# A helical minibinder against a long-chain fatty acid–CoA ligase

The target was a long-chain fatty acid–CoA ligase from a Clostridiaceae bacterium, and the sequence used may represent a single domain of it.

Target sequence: MIITGRKKNVIVAKNGKNVFPEEIEFLLQQQPLIAEVVVSGVEGRDGDVLIQAEIFPDREAVDEDPELKGLPLTDERVKTKVEEQVREINRKLVAYKAVRSVVLRDEEFPKTTARKIKRQY

The site combined an exposed aromatic patch, formed by target Phe20 and Phe26, with an acidic patch of Asp58, Glu60 and Glu64. Between them lay a helix end and loop running from Gln29 to Ile34, followed by a strand carrying Glu36 and Val37. Target loops around Arg6 and from Phe109 to Thr113 completed the surface.

Starting binder sequence: GEYEEYAYIFYLYIRLLNYFYNNYQYYKRLYRRVSGGEKARARRKMRRLRRKYNRVFDRLLDFLQ

A model of the two together, with the target as the first chain:
């Protein structure tokens, strides 16, 4: 039995407290426009760590919105609506865990090497 | 400790998978009871919930590596 080979990815917030990306990701993944999300720490303008959400929007959810239908997933109008859903999640988070940066992508996140290896066996 | 943090993250994965599973089952029951536009809408919700479940499950497998 594999107990674990997982590396813990912890963000150290500017106040020195630990942030688990998974706590934020799991709230965000429940939002309609968000198909996939990865949360990470990034360097902000002052050199401080900011919490960033990199989001792959849900094509079907985007197309169901009359204001967004047919737009590229990375369109600025899509980003505005995604940021509204992120702001809703931020209201449920303590301030140092809040997502301060949103980046959209138009493709799924790649599968990990470990997943590919397991599927081949 | 590190073990407690690992267990907590595992718990978060399980909670999220259950959330998607339960919502999928709800729309599956609805799909069986309705017709026309409501049936098509339920099918779309089921499809999206299944995709989200599978994506989170893949991430759980990755976490357990």

This 65-residue minibinder laid its first helix across the aromatic patch and its second along the acidic patch and the strand. All structures and binding effects described here were predicted by computer, and none was measured. Each step mutated the best design so far and was compared with it.

## The central loop and the binder's N-terminal end

Step 1 combined Glu2Asp, Phe20Met and Lys52Asp. Binder Glu2 and Phe20 had only grazed target Lys8 and Gln29, respectively, while Lys52 hydrogen-bonded to the backbone of target Gln29, Gln31 and Ile34. The result was a predicted loss. Asp2 formed a salt bridge with target Lys8, but Met20 found no lasting partner and Asp52 lost the backbone bonds. A carboxylate cannot donate hydrogen bonds to carbonyls, a plausible cause that this combination did not isolate.

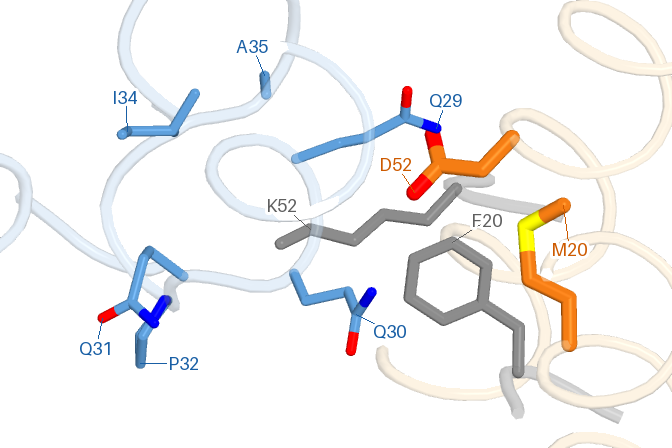
Lys52Asp and Phe20Met near target Gln29 to Pro32 and Ile34, with old side chains in gray, new ones in orange and target residues in blue. The close-ups each come from a single predicted structure, whose polar contacts are dashed; the text follows the consensus of the predictions, so the two can differ.

Step 2 made Tyr6Trp, where the binder's tyrosine had rested against target Arg6. Predicted affinity was essentially unchanged, and the mutation was not kept. The tryptophan held no consistent contact, suggesting that the packing against Arg6 contributed little.

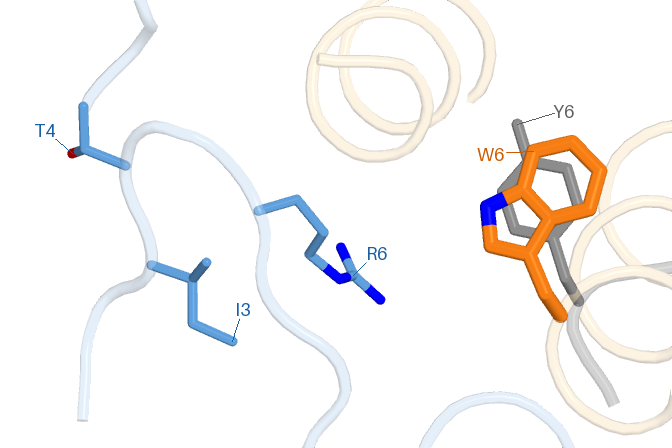
Tyr6Trp beside target Ile3, Thr4 and Arg6.

## The second helix and the acidic patch

Step 3 introduced Glu5Asp, Tyr6Asp and Arg48Ile. Binder Glu5 had lain against target Phe20, Tyr6 against Arg6, and Arg48 had formed salt bridges with target Glu60 and Glu64. The set was predicted to be harmless, though it was not adopted. Asp5 stayed on Phe20, Asp6 disengaged, and Ile48 fitted against target Asp58, Glu60 and Ala61. Binder Lys45 took up a bridge to Glu64, which, with the new packing, may have offset the missing arginine.

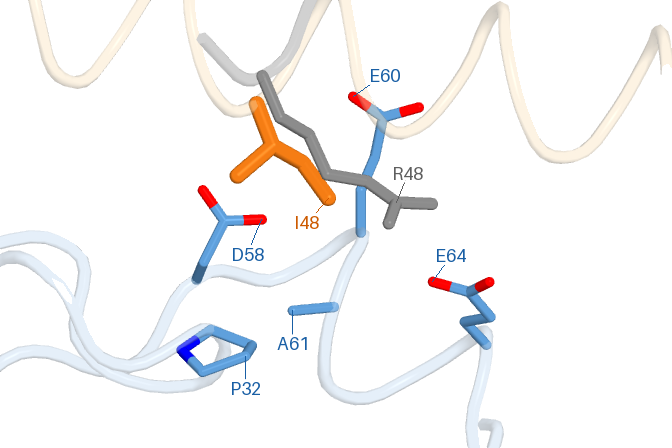
Arg48Ile among target Pro32, Asp58, Glu60, Ala61 and Glu64.

In step 4, Arg44Lys altered another binder residue paired with target Glu64. Predicted binding stayed about level, so the starting design remained in place. Although the binder shifted, lysine preserved the salt bridge, and either positive side chain seemed adequate here.

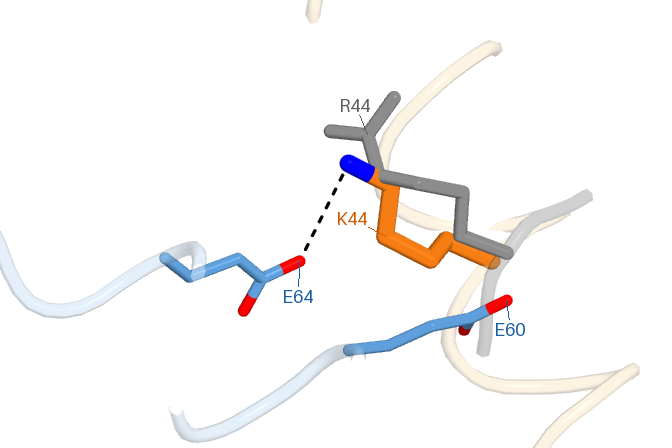
Arg44Lys with target Glu60 and Glu64.

Farther along the helix, step 5 applied Asp58Ala to a binder residue that just brushed target Arg115. This was predicted to be neutral and was set aside. Alanine made no stable contact, and the original interaction was probably too marginal to be missed.

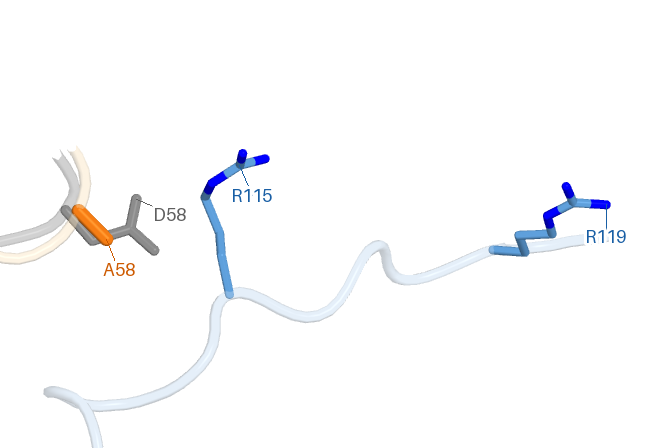
Binder Asp58Ala near target Arg115 and Arg119.

Step 6 made Lys45Arg at a binder position with no persistent target contact. The mutation was predicted to strengthen binding and was carried forward. Arg45 formed a salt bridge with target Glu64, and elsewhere binder Tyr6 came against target Lys8. Arginine's longer reach and broad charged group probably made the glutamate easier to engage.

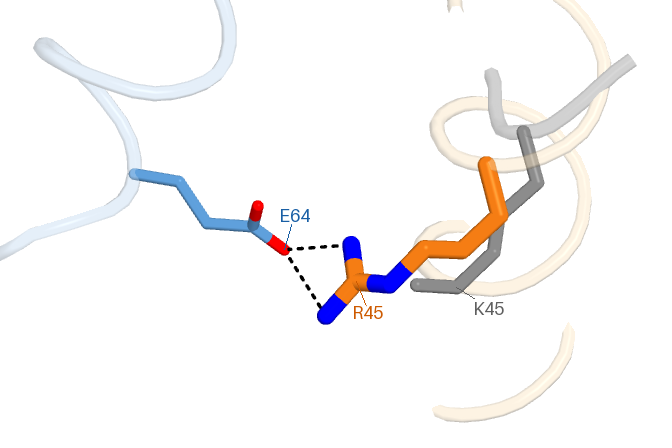
Lys45Arg and target Glu64.

## The middle of the site and its rims

Step 7 brought together Tyr6Lys, Lys52Pro and Arg59Met. Binder Tyr6 had touched target Arg6 and Lys8, Lys52 had bonded to the central loop's backbone, and Arg59 had engaged target Glu25 and the Val37 backbone. Predicted affinity decreased sharply. The binder could no longer be placed reliably, leaving no new contacts to interpret. Proline removes the lysine's amino group and tends to disrupt helices, but the other mutations may also have contributed.

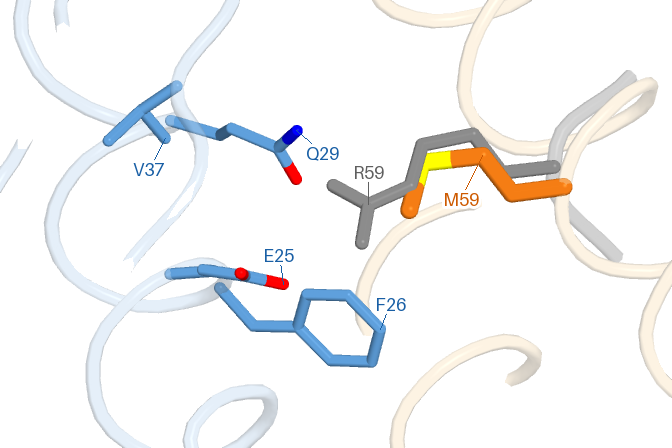
Arg59Met, with the variant overlaid on the earlier design's pose, near target Glu25, Phe26, Gln29 and Val37.

Step 8 tried Arg41Tyr, where the binder's arginine had only skimmed target Glu64. It was predicted to diminish binding. Tyrosine found no regular partner, while binder Ile9 gained contact with target Phe20 and binder Tyr6 left target Lys8. These contacts did not clearly explain the loss, though less positive charge near the acidic patch may have mattered.

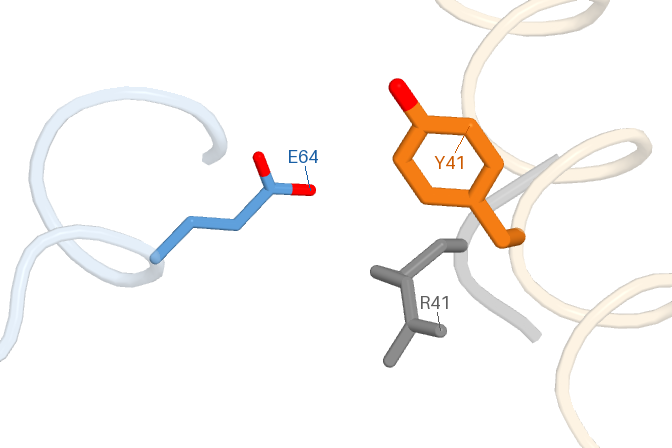
Arg41Tyr near target Glu64.

Tyr6Phe, Lys52Trp and Asp62Lys made up step 9. Binder Tyr6 had leaned on target Arg6 and Lys8, Lys52 had bonded to the central loop, and Asp62 had hydrogen-bonded to target Thr112. A large predicted loss followed, with no dependable binding arrangement. A bulky indole is unlikely to reproduce lysine's backbone bonds, although its effect could not be separated from the others, including the charge reversal at position 62.

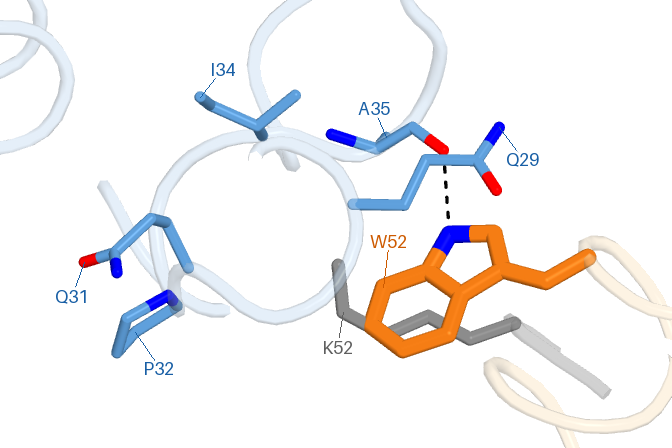
Lys52Trp with target Gln29, Gln31, Pro32, Ile34 and Ala35.

In step 10, Phe63Trp enlarged a binder residue that had scarcely reached target Arg6. The prediction showed no appreciable change, and phenylalanine was retained. Tryptophan added a hydrogen bond to the backbone of target Lys7, but at the rim such a bond may do little more than replace one with water.

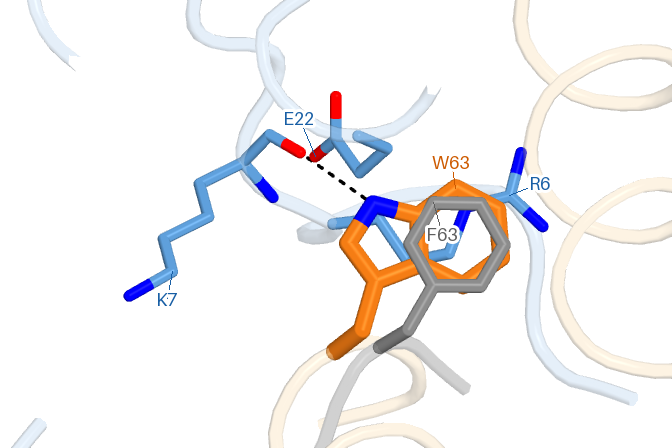
Phe63Trp beside target Arg6, Lys7 and Glu22.

## The strand and its adjoining loop

Step 11 combined Glu5Asp, Arg48Ile and Arg55Tyr. In the best design so far, binder Glu5 contacted target Lys8 and Phe20, and Arg48 touched target Pro32 and Asp58 while pairing with Glu64. Binder Arg55 formed salt bridges with target Glu36 and Glu108. The combination was predicted to boost binding greatly, and all three mutations were carried forward.

Tyr55 nestled among target Gln29, Glu36, Phe109 and Lys111 and hydrogen-bonded to the Val37 backbone, which binder Arg59 released. Ile48 settled against target Asp58, Glu60 and Ala61, and Asp5 stayed on target Phe20. Because Glu5Asp and Arg48Ile had been part of a neutral set in step 3, tyrosine was the likeliest source of the gain, though it was never tested alone. Its ring and hydroxyl appeared to suit a recess offering both packing surface and a backbone partner.

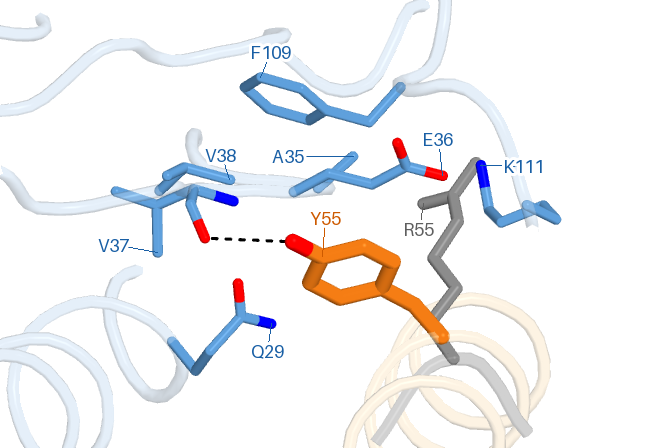
Arg55Tyr among target Gln29, Glu36, Val37, Phe109 and Lys111.

Step 12 made Lys52Val alone, replacing the binder side chain bonded to the backbone of target Gln29, Gln31 and Ile34. It was predicted to be severely harmful, and no trustworthy placement emerged. This isolated the importance of Lys52, whose amino group probably capped free carbonyls at the end of the target helix. Valine could not supply that long, positively charged donor, nor could the aspartate, proline or tryptophan tried earlier.

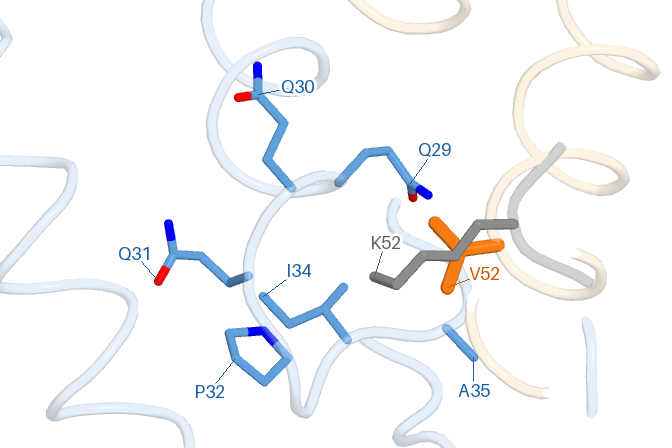
Lys52Val, with the variant superimposed on the earlier design's pose, beside target Gln29 to Pro32, Ile34 and Ala35.

## The first helix at target Phe26

Step 13 introduced Arg15Pro, where the binder's arginine now lay against target Phe26. Predicted affinity fell steeply. Proline did not maintain that contact, the binder moved, and its distant Asp58 lost hold of target Lys111 and Thr113. A proline within the first helix probably distorted the scaffold, so the result said little about a specific need for arginine.

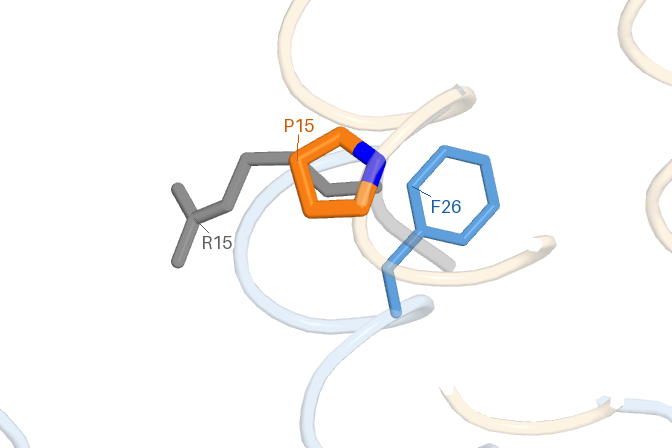
Arg15Pro next to target Phe26.

## Between the acidic patch and the strand

In step 14, Arg51Ile replaced a binder residue salt-bridged to target Asp58 and Glu60. The mutation was predicted to weaken binding greatly. Ile51 made no sustained contact, and binder Ile48 came away from target Glu60 and Ala61. Although isoleucine had been accommodated one turn earlier, position 51 appeared to need a long, positive side chain to reach the carboxylates.

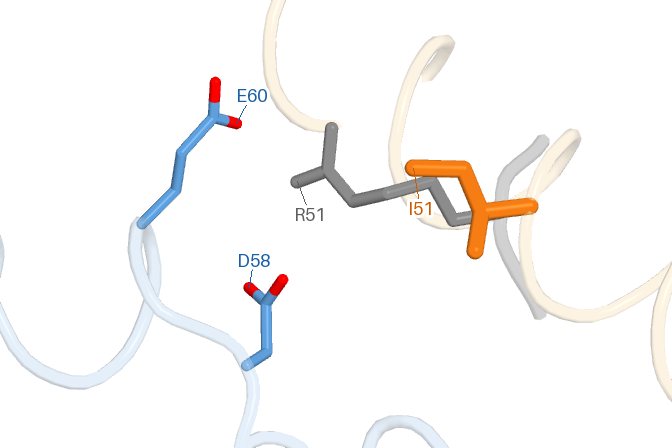
Arg51Ile facing target Asp58 and Glu60.

Step 15 joined two reversions, Arg45Lys and Tyr55Arg, with Leu61Ile. Binder Arg45 had paired with target Glu64, Tyr55 had occupied the recess by the strand, and Leu61 had lightly touched target Thr113. The predicted loss was large. The binder shifted, Lys45 hardly reached Glu64, and Ile61 had no consistent partner. Arg55 recovered its bridges to target Glu36 and Glu108 but lacked tyrosine's wider packing and backbone bond. This supported the reading of step 11, again without isolating position 55.

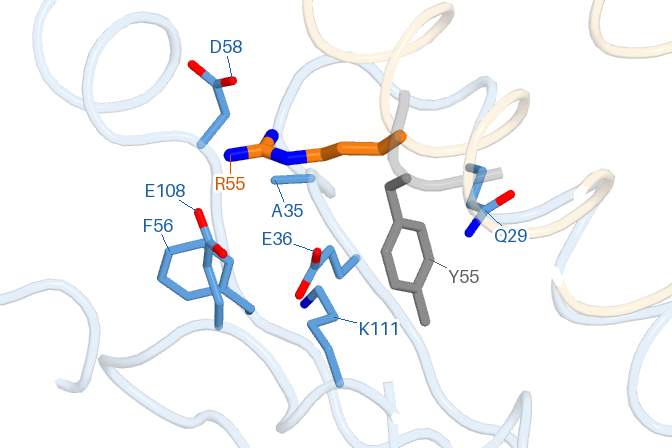
Tyr55Arg with target Gln29, Glu36, Glu108 and Lys111.

Step 16 comprised Arg45Glu, Arg51His and Leu61Tyr. Binder Arg45 had bridged to target Glu64 and Arg51 to target Asp58 and Glu60, while Leu61 sat at the fringe of target Thr113. Together the mutations were predicted to be harmful. Glu45 put a negative charge beside Glu64, His51 traded the salt bridges for a hydrogen bond to target Glu36, and Tyr61 lay against target Thr112 and Thr113. Poorer charge matching probably drove the loss, and the new contacts may explain why it was milder than with Arg51Ile.

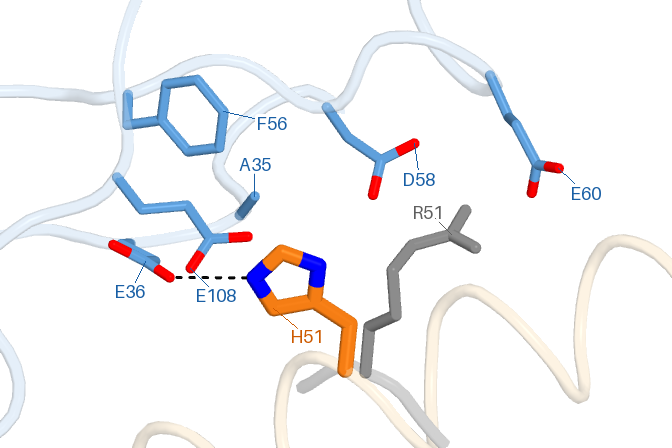
Arg51His near target Glu36, Phe56, Asp58 and Glu60.

## The aromatic and acidic patches together

Step 17 made Leu12Ile, Arg41Glu and Arg44Trp. Binder Leu12 had contacted target Glu23 and Phe26, Arg41 had grazed target Glu64, and Arg44 had lain along Glu60 while pairing with Glu64. Predicted affinity decreased. Ile12 kept its position's contacts and added target Glu22. Trp44 still touched Glu60 and Glu64, but the salt bridges from binder positions 44 and 45 were gone, pointing to reduced positive charge as the likelier cause.

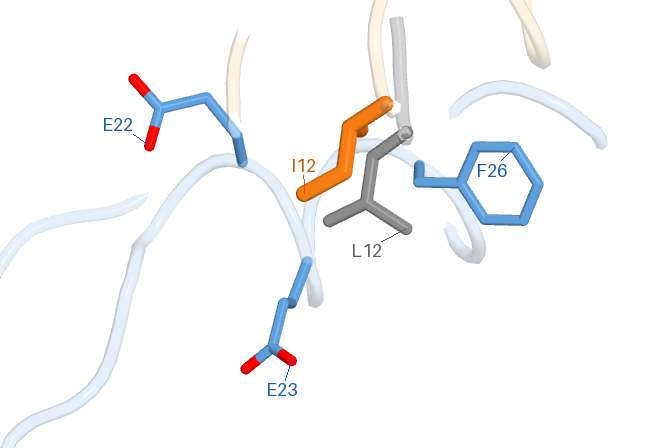
Leu12Ile against target Glu22, Glu23 and Phe26.

Step 18 combined Tyr8Asn, Ile9Met and Arg47Tyr. Binder Tyr8 had covered target Phe20 and hydrogen-bonded to Glu23, Ile9 had touched target Phe20 and Glu22, and Arg47 had paired with target Glu60. The set was predicted to diminish binding drastically, and the binder's position became uncertain. Losing aromatic packing and a salt bridge together may have loosened both helices' hold, but no single mutation could be blamed.

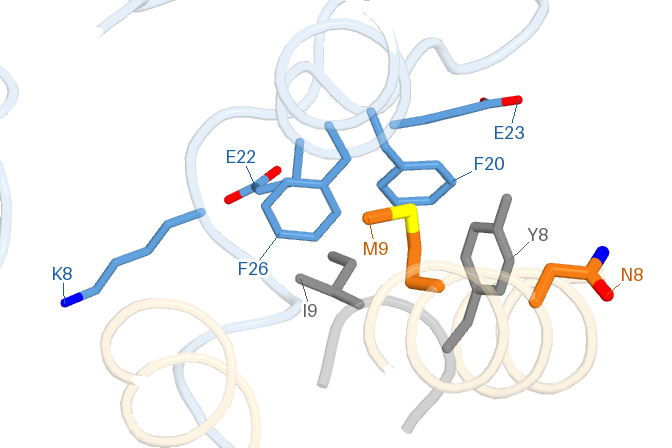
Ile9Met and Tyr8Asn near target Lys8, Phe20, Glu22, Glu23 and Phe26.

## The whole interface

The best design overall came from step 11 and carried Glu5Asp, Lys45Arg, Arg48Ile and Arg55Tyr. It showed a large predicted gain over the start, with a confidently modelled interface.

Final binder sequence: GEYEDYAYIFYLYIRLLNYFYNNYQYYKRLYRRVSGGEKARARRRMRILRRKYNYVFDRLLDFLQ

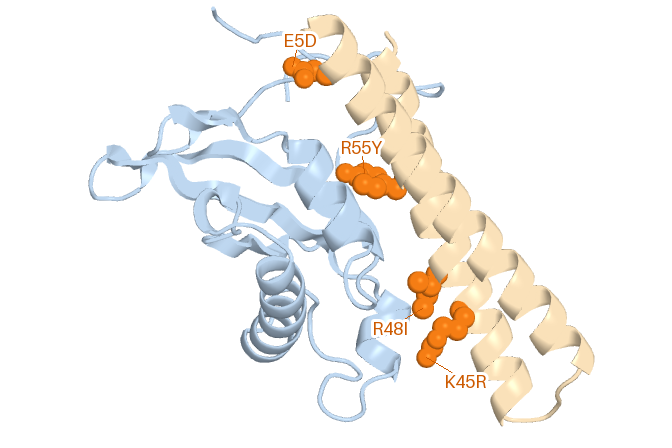
The final complex, with the target in pale blue, the binder in pale orange and side chains that differ from the start as orange spheres.

The predictions most clearly favored lysine at binder position 52, bonding to the backbone of target Gln29, Gln31 and Ile34, and arginine at 51, pairing with target Asp58 and Glu60. They also favored tyrosine at 55 beside target Val37 and Phe109, although that evidence came from combined mutations. Toward target Glu60 and Glu64 they preferred a positive binder face, with arginine at 41 and 45, arginine or lysine at 44 and, less certainly, arginine at 47. Isoleucine was acceptable at 48.

On the first helix, the favored design covered target Phe20 and Phe26 with the aromatic and aliphatic side chains of Tyr8, Ile9, Leu12 and Leu16, whose individual contributions remained untested. Larger rings at binder positions 6 and 63 brought no predicted benefit. The predictions argued against replacing Lys52 or Arg51, placing proline within the helices, or facing the acidic patch with acidic or aromatic residues in place of arginines.